# A minibinder on the helical surface of 3-dehydroquinate dehydratase

The surface that this binder covers is formed mainly by two helices of 3-dehydroquinate dehydratase from a Myxococcales bacterium. Leucine, valine and alanine side chains lie along them among glutamines and charged residues, and a neighboring loop presents an arginine. The binder, a 72-residue miniprotein, meets this surface with its third and fourth helices.

Target sequence: MKIAVLNGPNLNLLGQREPELYGTTTLVDIEQQMQTLAEALRVELTFGQYNGEGELVTALQAADRVDGVILNAAAYTHTSIALRDAVLAIRPPVWGVHLTDPSTREDFRRIDYLADVVFNQTVGRGPEGYLVALQSLIQTLRTEG

Starting binder sequence: QNEEELKELAKEIIKERRLLTEEEFQAIKDSGDFAIFVRVFAEVLFDAKDEDERFEFAKLYRKAVAKYKKRQ

Modelled complex:
């Protein structure tokens, strides 16, 4: 089983900026914790972080070859029809992750172009959201029968 | 078996909302059973009664893994 973990713009800065909002956990920390869980469950993970919308679109298209996708599209959640169309174009289930609850932030973050096209999502739970998403997606893929 | 003992330990951790003790952690590390413990932890995570419990268990998991990695 192979799962692609795709992270959108600015997530490479996680743990460094706005620690009151996002905490001190880095993206590398999250990846290591996800990798430890996946190894125990005999799942192969690939990781990518992209600041460019086109780079993230291309990465999502390339994930058509894997069994599942975990996507934190960051700001592109609220702006990108291109990502929406990419999610619709690929066959694997896409599990969305949001570190914070957009409804508690700026009004322009209430628009979500991906919510109705992703398979499921975890919202506003910080770094734990990646681990819950990963375990839940693995469970879903293994119980498809 | 060892897996059954680890399953009971994981259930206790959830019920008490606690971390592994130093003795529990060292025993798992010394035996090479950390991968088994992680797998059992994932099973208990899925069996959580609601979403809040699932996320609490994920927090305990992250702390255990972070501690294990630091002590490597």
């Amino acid at each position: 089983m192979k799962i692609a973990v795709l992270n959108g713009p600015n997530l490479n800065l996680l743990g460094q900026r706005e620690p009151e909002l996002y905490g001190t956990t880095t993206l590398v920390d999250i990846e290591q914790q996800m990798q430890t869980l996946a190894e125990a469950l005999r799942v192969e993970l690939t990781f990518g972080q992209y600041n460019g919308e086109g780079e993230l679109v291309t990465a999502l298209q390339a994930a058509d070859r894997v069994d599942g996708v975990i996507l934190n599209a960051a700001a592109y959640t609220h702006t990108s029809i291109a990502l929406r169309d990419a999610v619709l174009a690929i066959r694997p289930p896409v599990w969305g992750v949001h570190l914070t609850d957009p409804s508690t932030r700026e009004d322009f973050r209430r628009i979500d172009y991906l919510a109705d096209v992703v398979f499921n999502q975890t919202v506003g739970r910080g770094p734990e959201g990646y681990l819950v998403a990963l375990q839940s997606l693995i469970q879903t893929l293994r119980t498809e029968g | 078996q060892n897996e059954e003992e680890l399953k009971e330990l994981a259930k206790e951790i959830i019920k008490e909302r606690r971390l592994l003790t130093e003795e529990e952690f060292q025993a798992i590390k010394d035996s090479g059973d950390f991968a088994i413990f992680v797998r059992v932890f994932a099973e208990v995570l899925f069996d959580a009664k609601d979403e809040d419990e699932r996320f609490e268990f994920a927090k305990l998991y992250r702390k255990a893994v972070a501690k294990y990695k630091k002590r490597q």

All structures and changes in binding described here are computer predictions, with nothing measured at the bench. Each mutant is made from, and compared with, the best design so far, called the template. Substitutions are always in the binder.

## 1. R62M

Binder R62, in the fourth helix, forms a salt bridge with target E128 and hydrogen bonds with T25 and Q33, while lying against P127 and L131. With methionine in its place, predicted affinity increases, and the mutant becomes the template.

M62 keeps the contacts with target Q33, P127, E128 and L131 and has a backbone hydrogen bond with Q33. The salt bridge and the bond to T25 disappear, as does a bond from binder Y61 to the Q33 backbone. This site seems to value nonpolar contact above charge pairing.

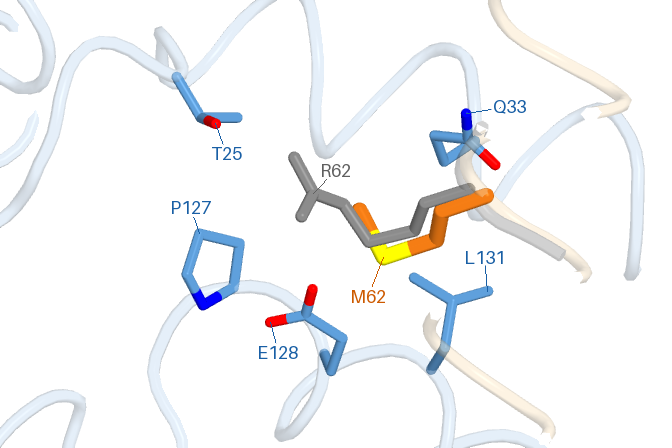
R62M, with the old side chain in gray, the new one in orange, and target T25, Q33, P127, E128 and L131 in blue. Dashes in these pictures mark polar contacts in a single prediction; the discussion ignores those that don't recur across predictions.

## 2. F46Y+R54K+Y61F

In the template, F46 rests against target Q135 and Q139, and R54 against target V132. Binder Y61 touches target L37 and L131 and hydrogen-bonds to the L37 backbone. Together, these conservative substitutions are predicted to improve binding, and all are kept.

Each new side chain retains those neighbors, although F61 lacks the hydroxyl and loses the hydrogen bond. That bond appears dispensable, but the gain cannot be assigned to any one substitution.

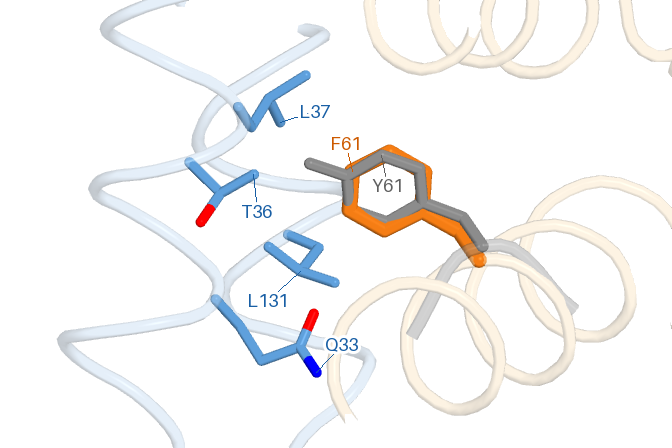
Y61F, shown with target Q33, T36, L37 and L131.

## 3. F55V

The ring of binder F55, in the fourth helix, spreads across target T122, R125, E128, G129 and V132. The modelled interaction gets weaker with valine, so the template stands.

V55 reaches only R125 and V132. The third helix also shifts its contacts: binder V38 leaves target T36, L37 and A40, while binder L45 and Y46 pick up target L37 and L41, respectively. In this template, the lost ring contacts probably go uncompensated.

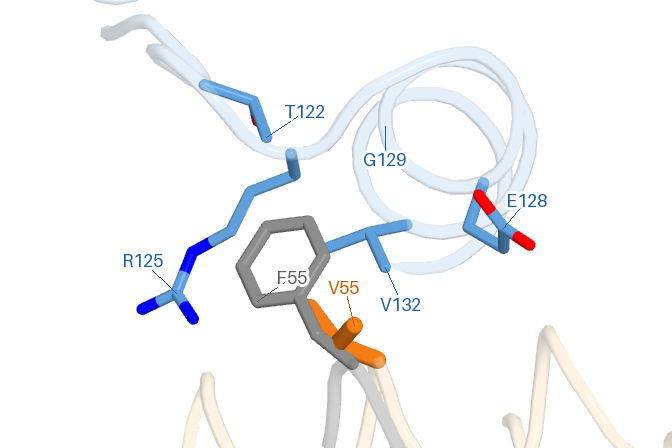
F55V among target T122, R125, E128, G129 and V132.

## 4. Y46N

Binder Y46, near the end of the third helix, lies against target Q135 and Q139. Exchanging its ring for a small amide is computed to be unfavorable, and tyrosine stays.

N46 hydrogen-bonds to both glutamines, but the backbone bond between binder A42 and target Q135 is lost. A larger, less polar side chain may serve better because new hydrogen bonds at a surface largely replace bonds already made with water.

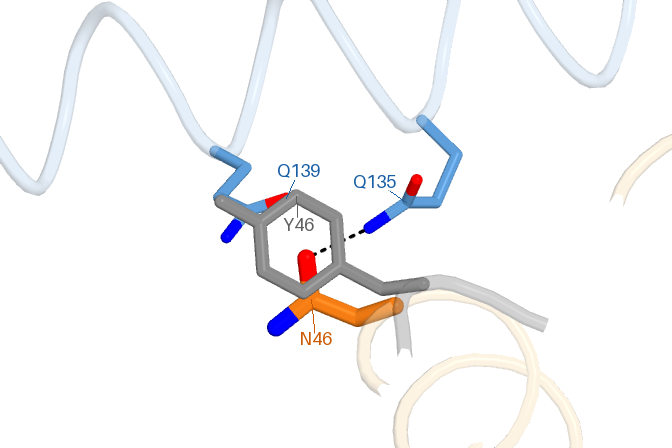
Y46N beside target Q135 and Q139.

## 5. L45F

Binder L45, in the third helix, touches only target Q135. Phenylalanine is superior by the score and passes into the template.

The ring extends to target L37 and L131, and residue 45 gains a backbone hydrogen bond with Q135. Binder Y46 adds its own backbone bond with Q135 and meets target L41 and I138, while binder V38 loses target T36, L37 and A40. The larger side chain plausibly seats this end of the helix more snugly against the target's leucines.

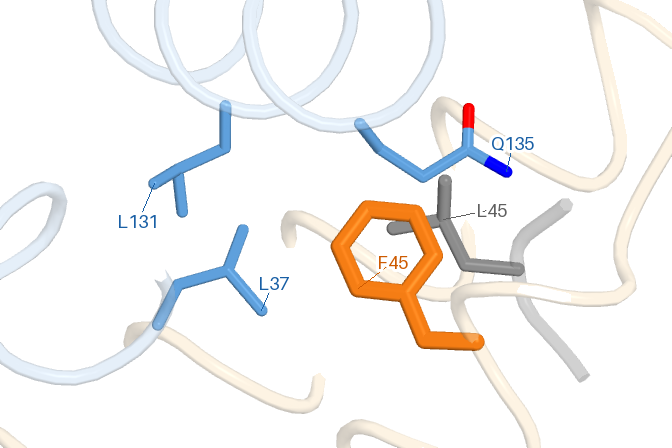
L45F with target L37, L131 and Q135.

## 6. D52E+F55V+R71S

All three positions lie in the fourth helix. Binder D52 forms a salt bridge with target R125, binder F55 contacts target R125, E128 and V132, and binder R71 has no lasting partner on the target. Predicted affinity increases, and the whole set is carried forward.

E52 preserves the salt bridge, and binder E51 now pairs with R125 too. V55 touches R125 and V132, while binder A58 loses target L131. Valine was unfavorable alone in an earlier template, so its effect may depend on the added charge pairing or on F45. Its companions could also simply outweigh its cost.

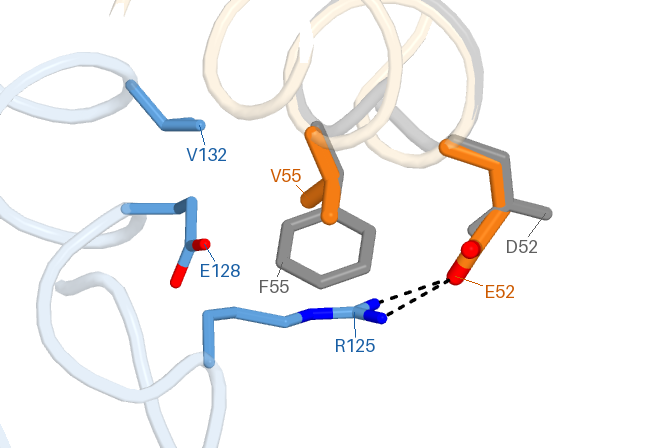
F55V and D52E near target R125, E128 and V132.

## 7. E53D+K69R

Binder E53 makes no persistent contact with the target, and K69, farther along the fourth helix, only grazes target T36. The modelled interaction gets stronger, making this mutant the template.

R69 lies against target Q32 and hydrogen-bonds to it, whereas D53 stays out of contact. Target L131 regains binder A58 and loses binder F45. Arginine's reach and hydrogen-bonding capacity offer a plausible explanation, though neither substitution is tested alone.

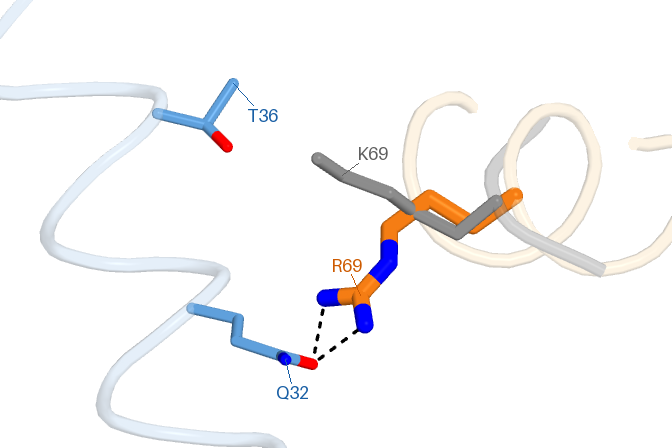
K69R with target Q32 and T36.

## 8. E43F

Binder E43, in the third helix, makes only glancing contact with target L41. Phenylalanine here is predicted to impair binding and is not adopted.

F43 does settle against L41, and binder F45 recovers target L131, so the contacts do not explain the decline. Added hydrophobic contact does not guarantee a better prediction.

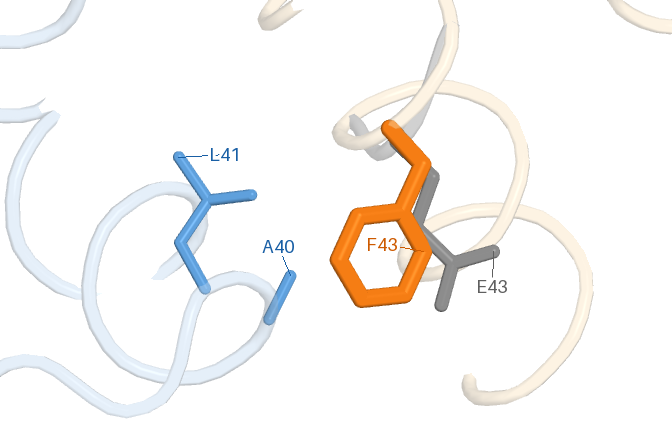
E43F next to target A40 and L41.

## 9. A48L

Binder A48 sits in the loop between the third and fourth helices and makes backbone hydrogen bonds with target Q135 and Q139. Predicted affinity decreases with leucine, and the template keeps alanine.

The backbone bonds persist, but the longer side chain finds no new partner. Elsewhere, binder V38 and F45 gain target T36 and L131, respectively, while binder R69 loses its close fit against target Q32. Extra bulk may disturb the loop without offering anything in return.

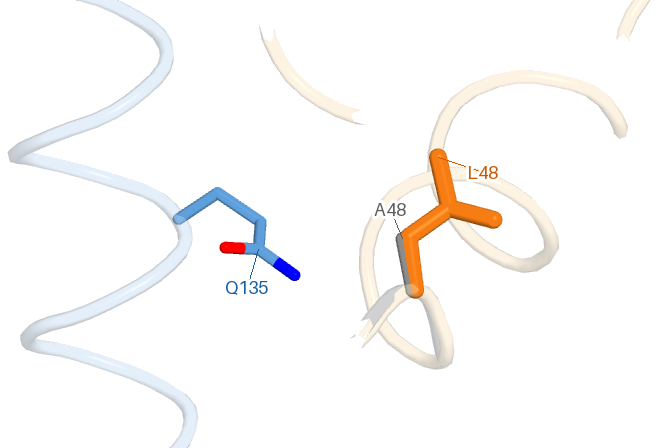
A48L beside target Q135.

## 10. K59R

Binder K59, in the fourth helix, just brushes target E128. Arginine leaves predicted affinity essentially unchanged, so lysine remains.

R59 makes fuller contact with E128 but forms no salt bridge. The choice between these two positive side chains apparently matters little here.

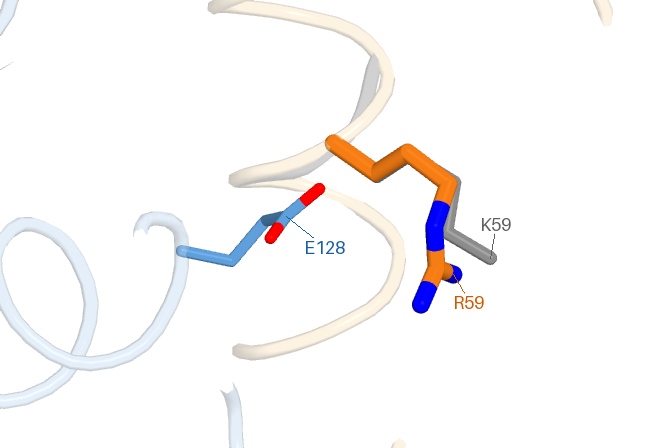
K59R beside target E128.

## 11. E43F+A48L+K49T

Two earlier substitutions return with another in the loop. Binder E43 and K49 lightly touch target L41 and Q139, respectively, and binder A48 has its backbone bonds with target Q135 and Q139. The modelled interaction gets much weaker, and none of the three is kept.

F43 meets L41, the loop contacts persist, and binder F45 gains target L131, but binder V55 loses target V132. The separate penalties of E43F and A48L may accumulate, while the share due to K49T is unknown.

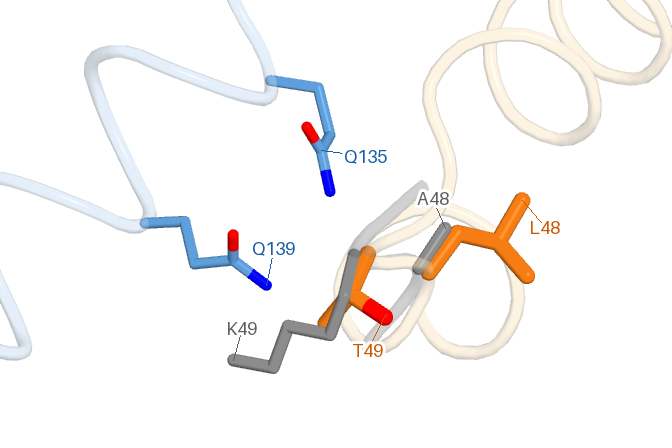
A48L and K49T with target Q135 and Q139.

## 12. D30N

Binder D30 lies in the second helix, away from the interface. The asparagine mutant is about equal by the score, and the template is unchanged.

N30 likewise has no partner on the target, which probably explains why removing the charge has so little effect.

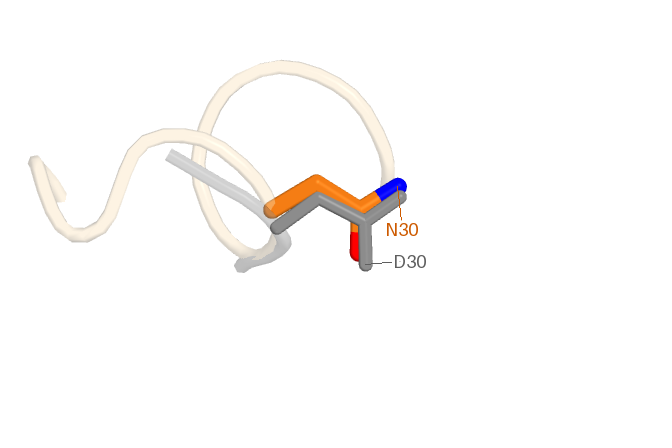
D30N, with no target residue near enough to be drawn.

## 13. M62Q

Binder M62 nestles among target Q33, P127, E128 and L131. Glutamine, similar in length but polar, is computed to be unfavorable, so methionine is retained.

Q62 touches only Q33 and lacks the backbone hydrogen bond. Binder K59 gains target E128, but binder A58, F61 and V65 lose target E128, L131 and Q33, respectively. Together with R62M, this suggests that a flexible nonpolar side chain suits the site and helps seat the surrounding helix.

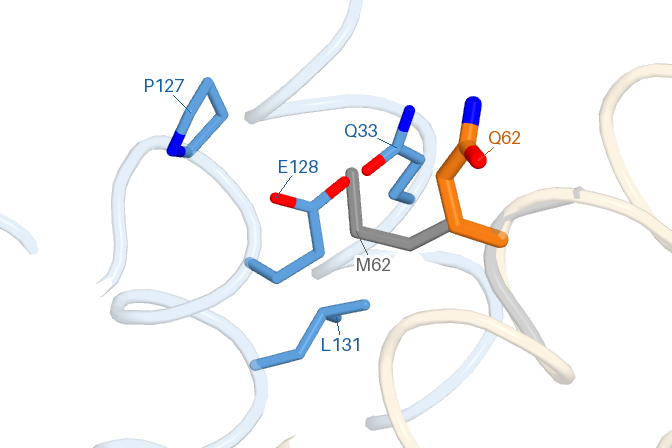
M62Q among target Q33, P127, E128 and L131.

## 14. K29I+E43F+A66N

Binder K29, in the second helix, has no regular contact with the target, while binder E43 and A66 skim target L41 and Q33, respectively. The combination is inferior by the score and is set aside.

I29 remains out of contact, F43 rests on L41, and N66 hydrogen-bonds to Q33. Target L131 gains binder F45 but loses binder F61. E43F, unfavorable alone, is a likely contributor, though the other effects cannot be separated.

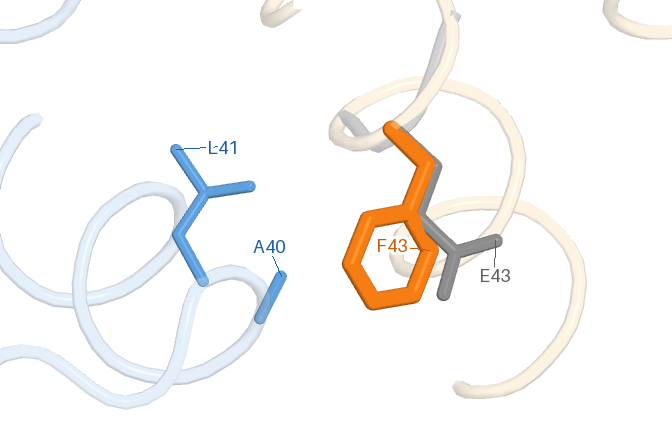
E43F, shown with target A40 and L41.

## 15. Y46L

Binder Y46 now contacts target L41, I138, Q139 and R142, with backbone hydrogen bonds to Q135 and Q139. The modelled interaction is about as strong with leucine, and the template keeps tyrosine.

L46 preserves everything except the R142 contact, and binder K54 gains a hydrogen bond to target Q139. Given the earlier result with asparagine, the position appears to need hydrophobic bulk, which need not be aromatic.

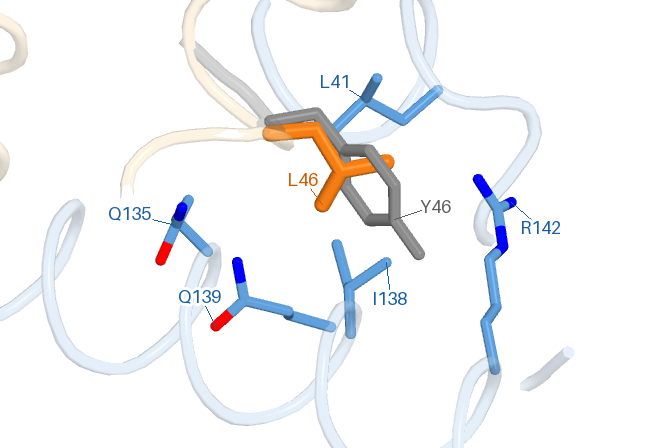
Y46L among target L41, Q135, I138, Q139 and R142.

## 16. F61H

Binder F61, midway along the fourth helix, lies against target T36, L37 and L131. Histidine is predicted to impair binding severely, and phenylalanine stays.

H61 still touches both leucines but loses T36. Although binder K59 gains target E128, binder Y46 parts from target R142 and binder R69 from target Q32. A smaller, polar ring is probably costly to bury between leucines, and the distant losses suggest that it unsettles the wider interface.

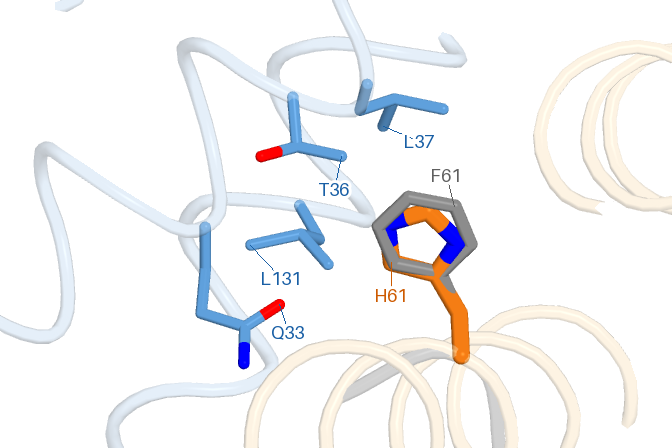
F61H with target Q33, T36, L37 and L131.

## The final design

The best design overall is mutant 7, whose predicted affinity is far above that of the starting binder. It carries L45F+F46Y+D52E+E53D+R54K+F55V+Y61F+R62M+K69R+R71S.

Final binder sequence: QNEEELKELAKEIIKERRLLTEEEFQAIKDSGDFAIFVRVFAEVFYDAKDEEDKVEFAKLFMKAVAKYRKSQ

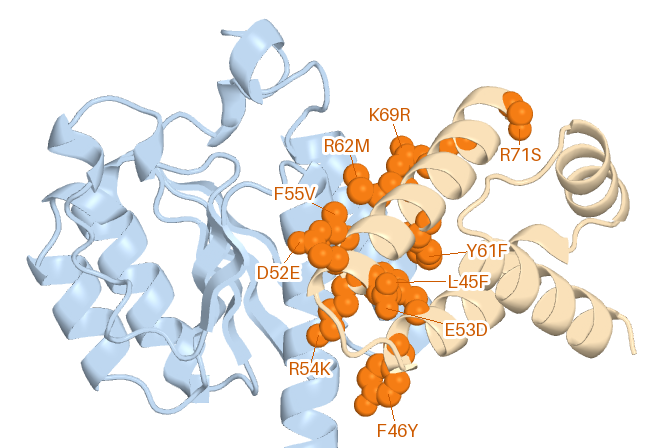
The whole final complex, with the target in pale blue, the binder in pale orange, and side chains that differ from the start as orange spheres.

## What this target wants from a binder

The predictions favor a nonpolar center over target L37, L41 and L131. On the binder, this means phenylalanine at 45 and 61, methionine at 62, and a sizable, largely hydrophobic residue such as tyrosine or leucine at 46. Binder A42, V55, A58 and V65 fill in around them, although valine at 55 is favored only in combination.

In the best model, polar contacts surround this center. Acidic binder residues at 51 and 52 pair with target R125, binder K54 hydrogen-bonds to target Q135 and S136, and binder R69 reaches target Q32. These features are not tested singly. Binder residues 45, 46 and 48 add backbone hydrogen bonds with the target's Q135 and Q139 region, and alanine is preferred to leucine at 48.

The predictions disfavor polar replacements at the hydrophobic anchors, namely asparagine at 46, glutamine at 62 and especially histidine at 61. They also disfavor added hydrophobic bulk at the peripheral binder positions 43 and 48, even where it creates a new contact.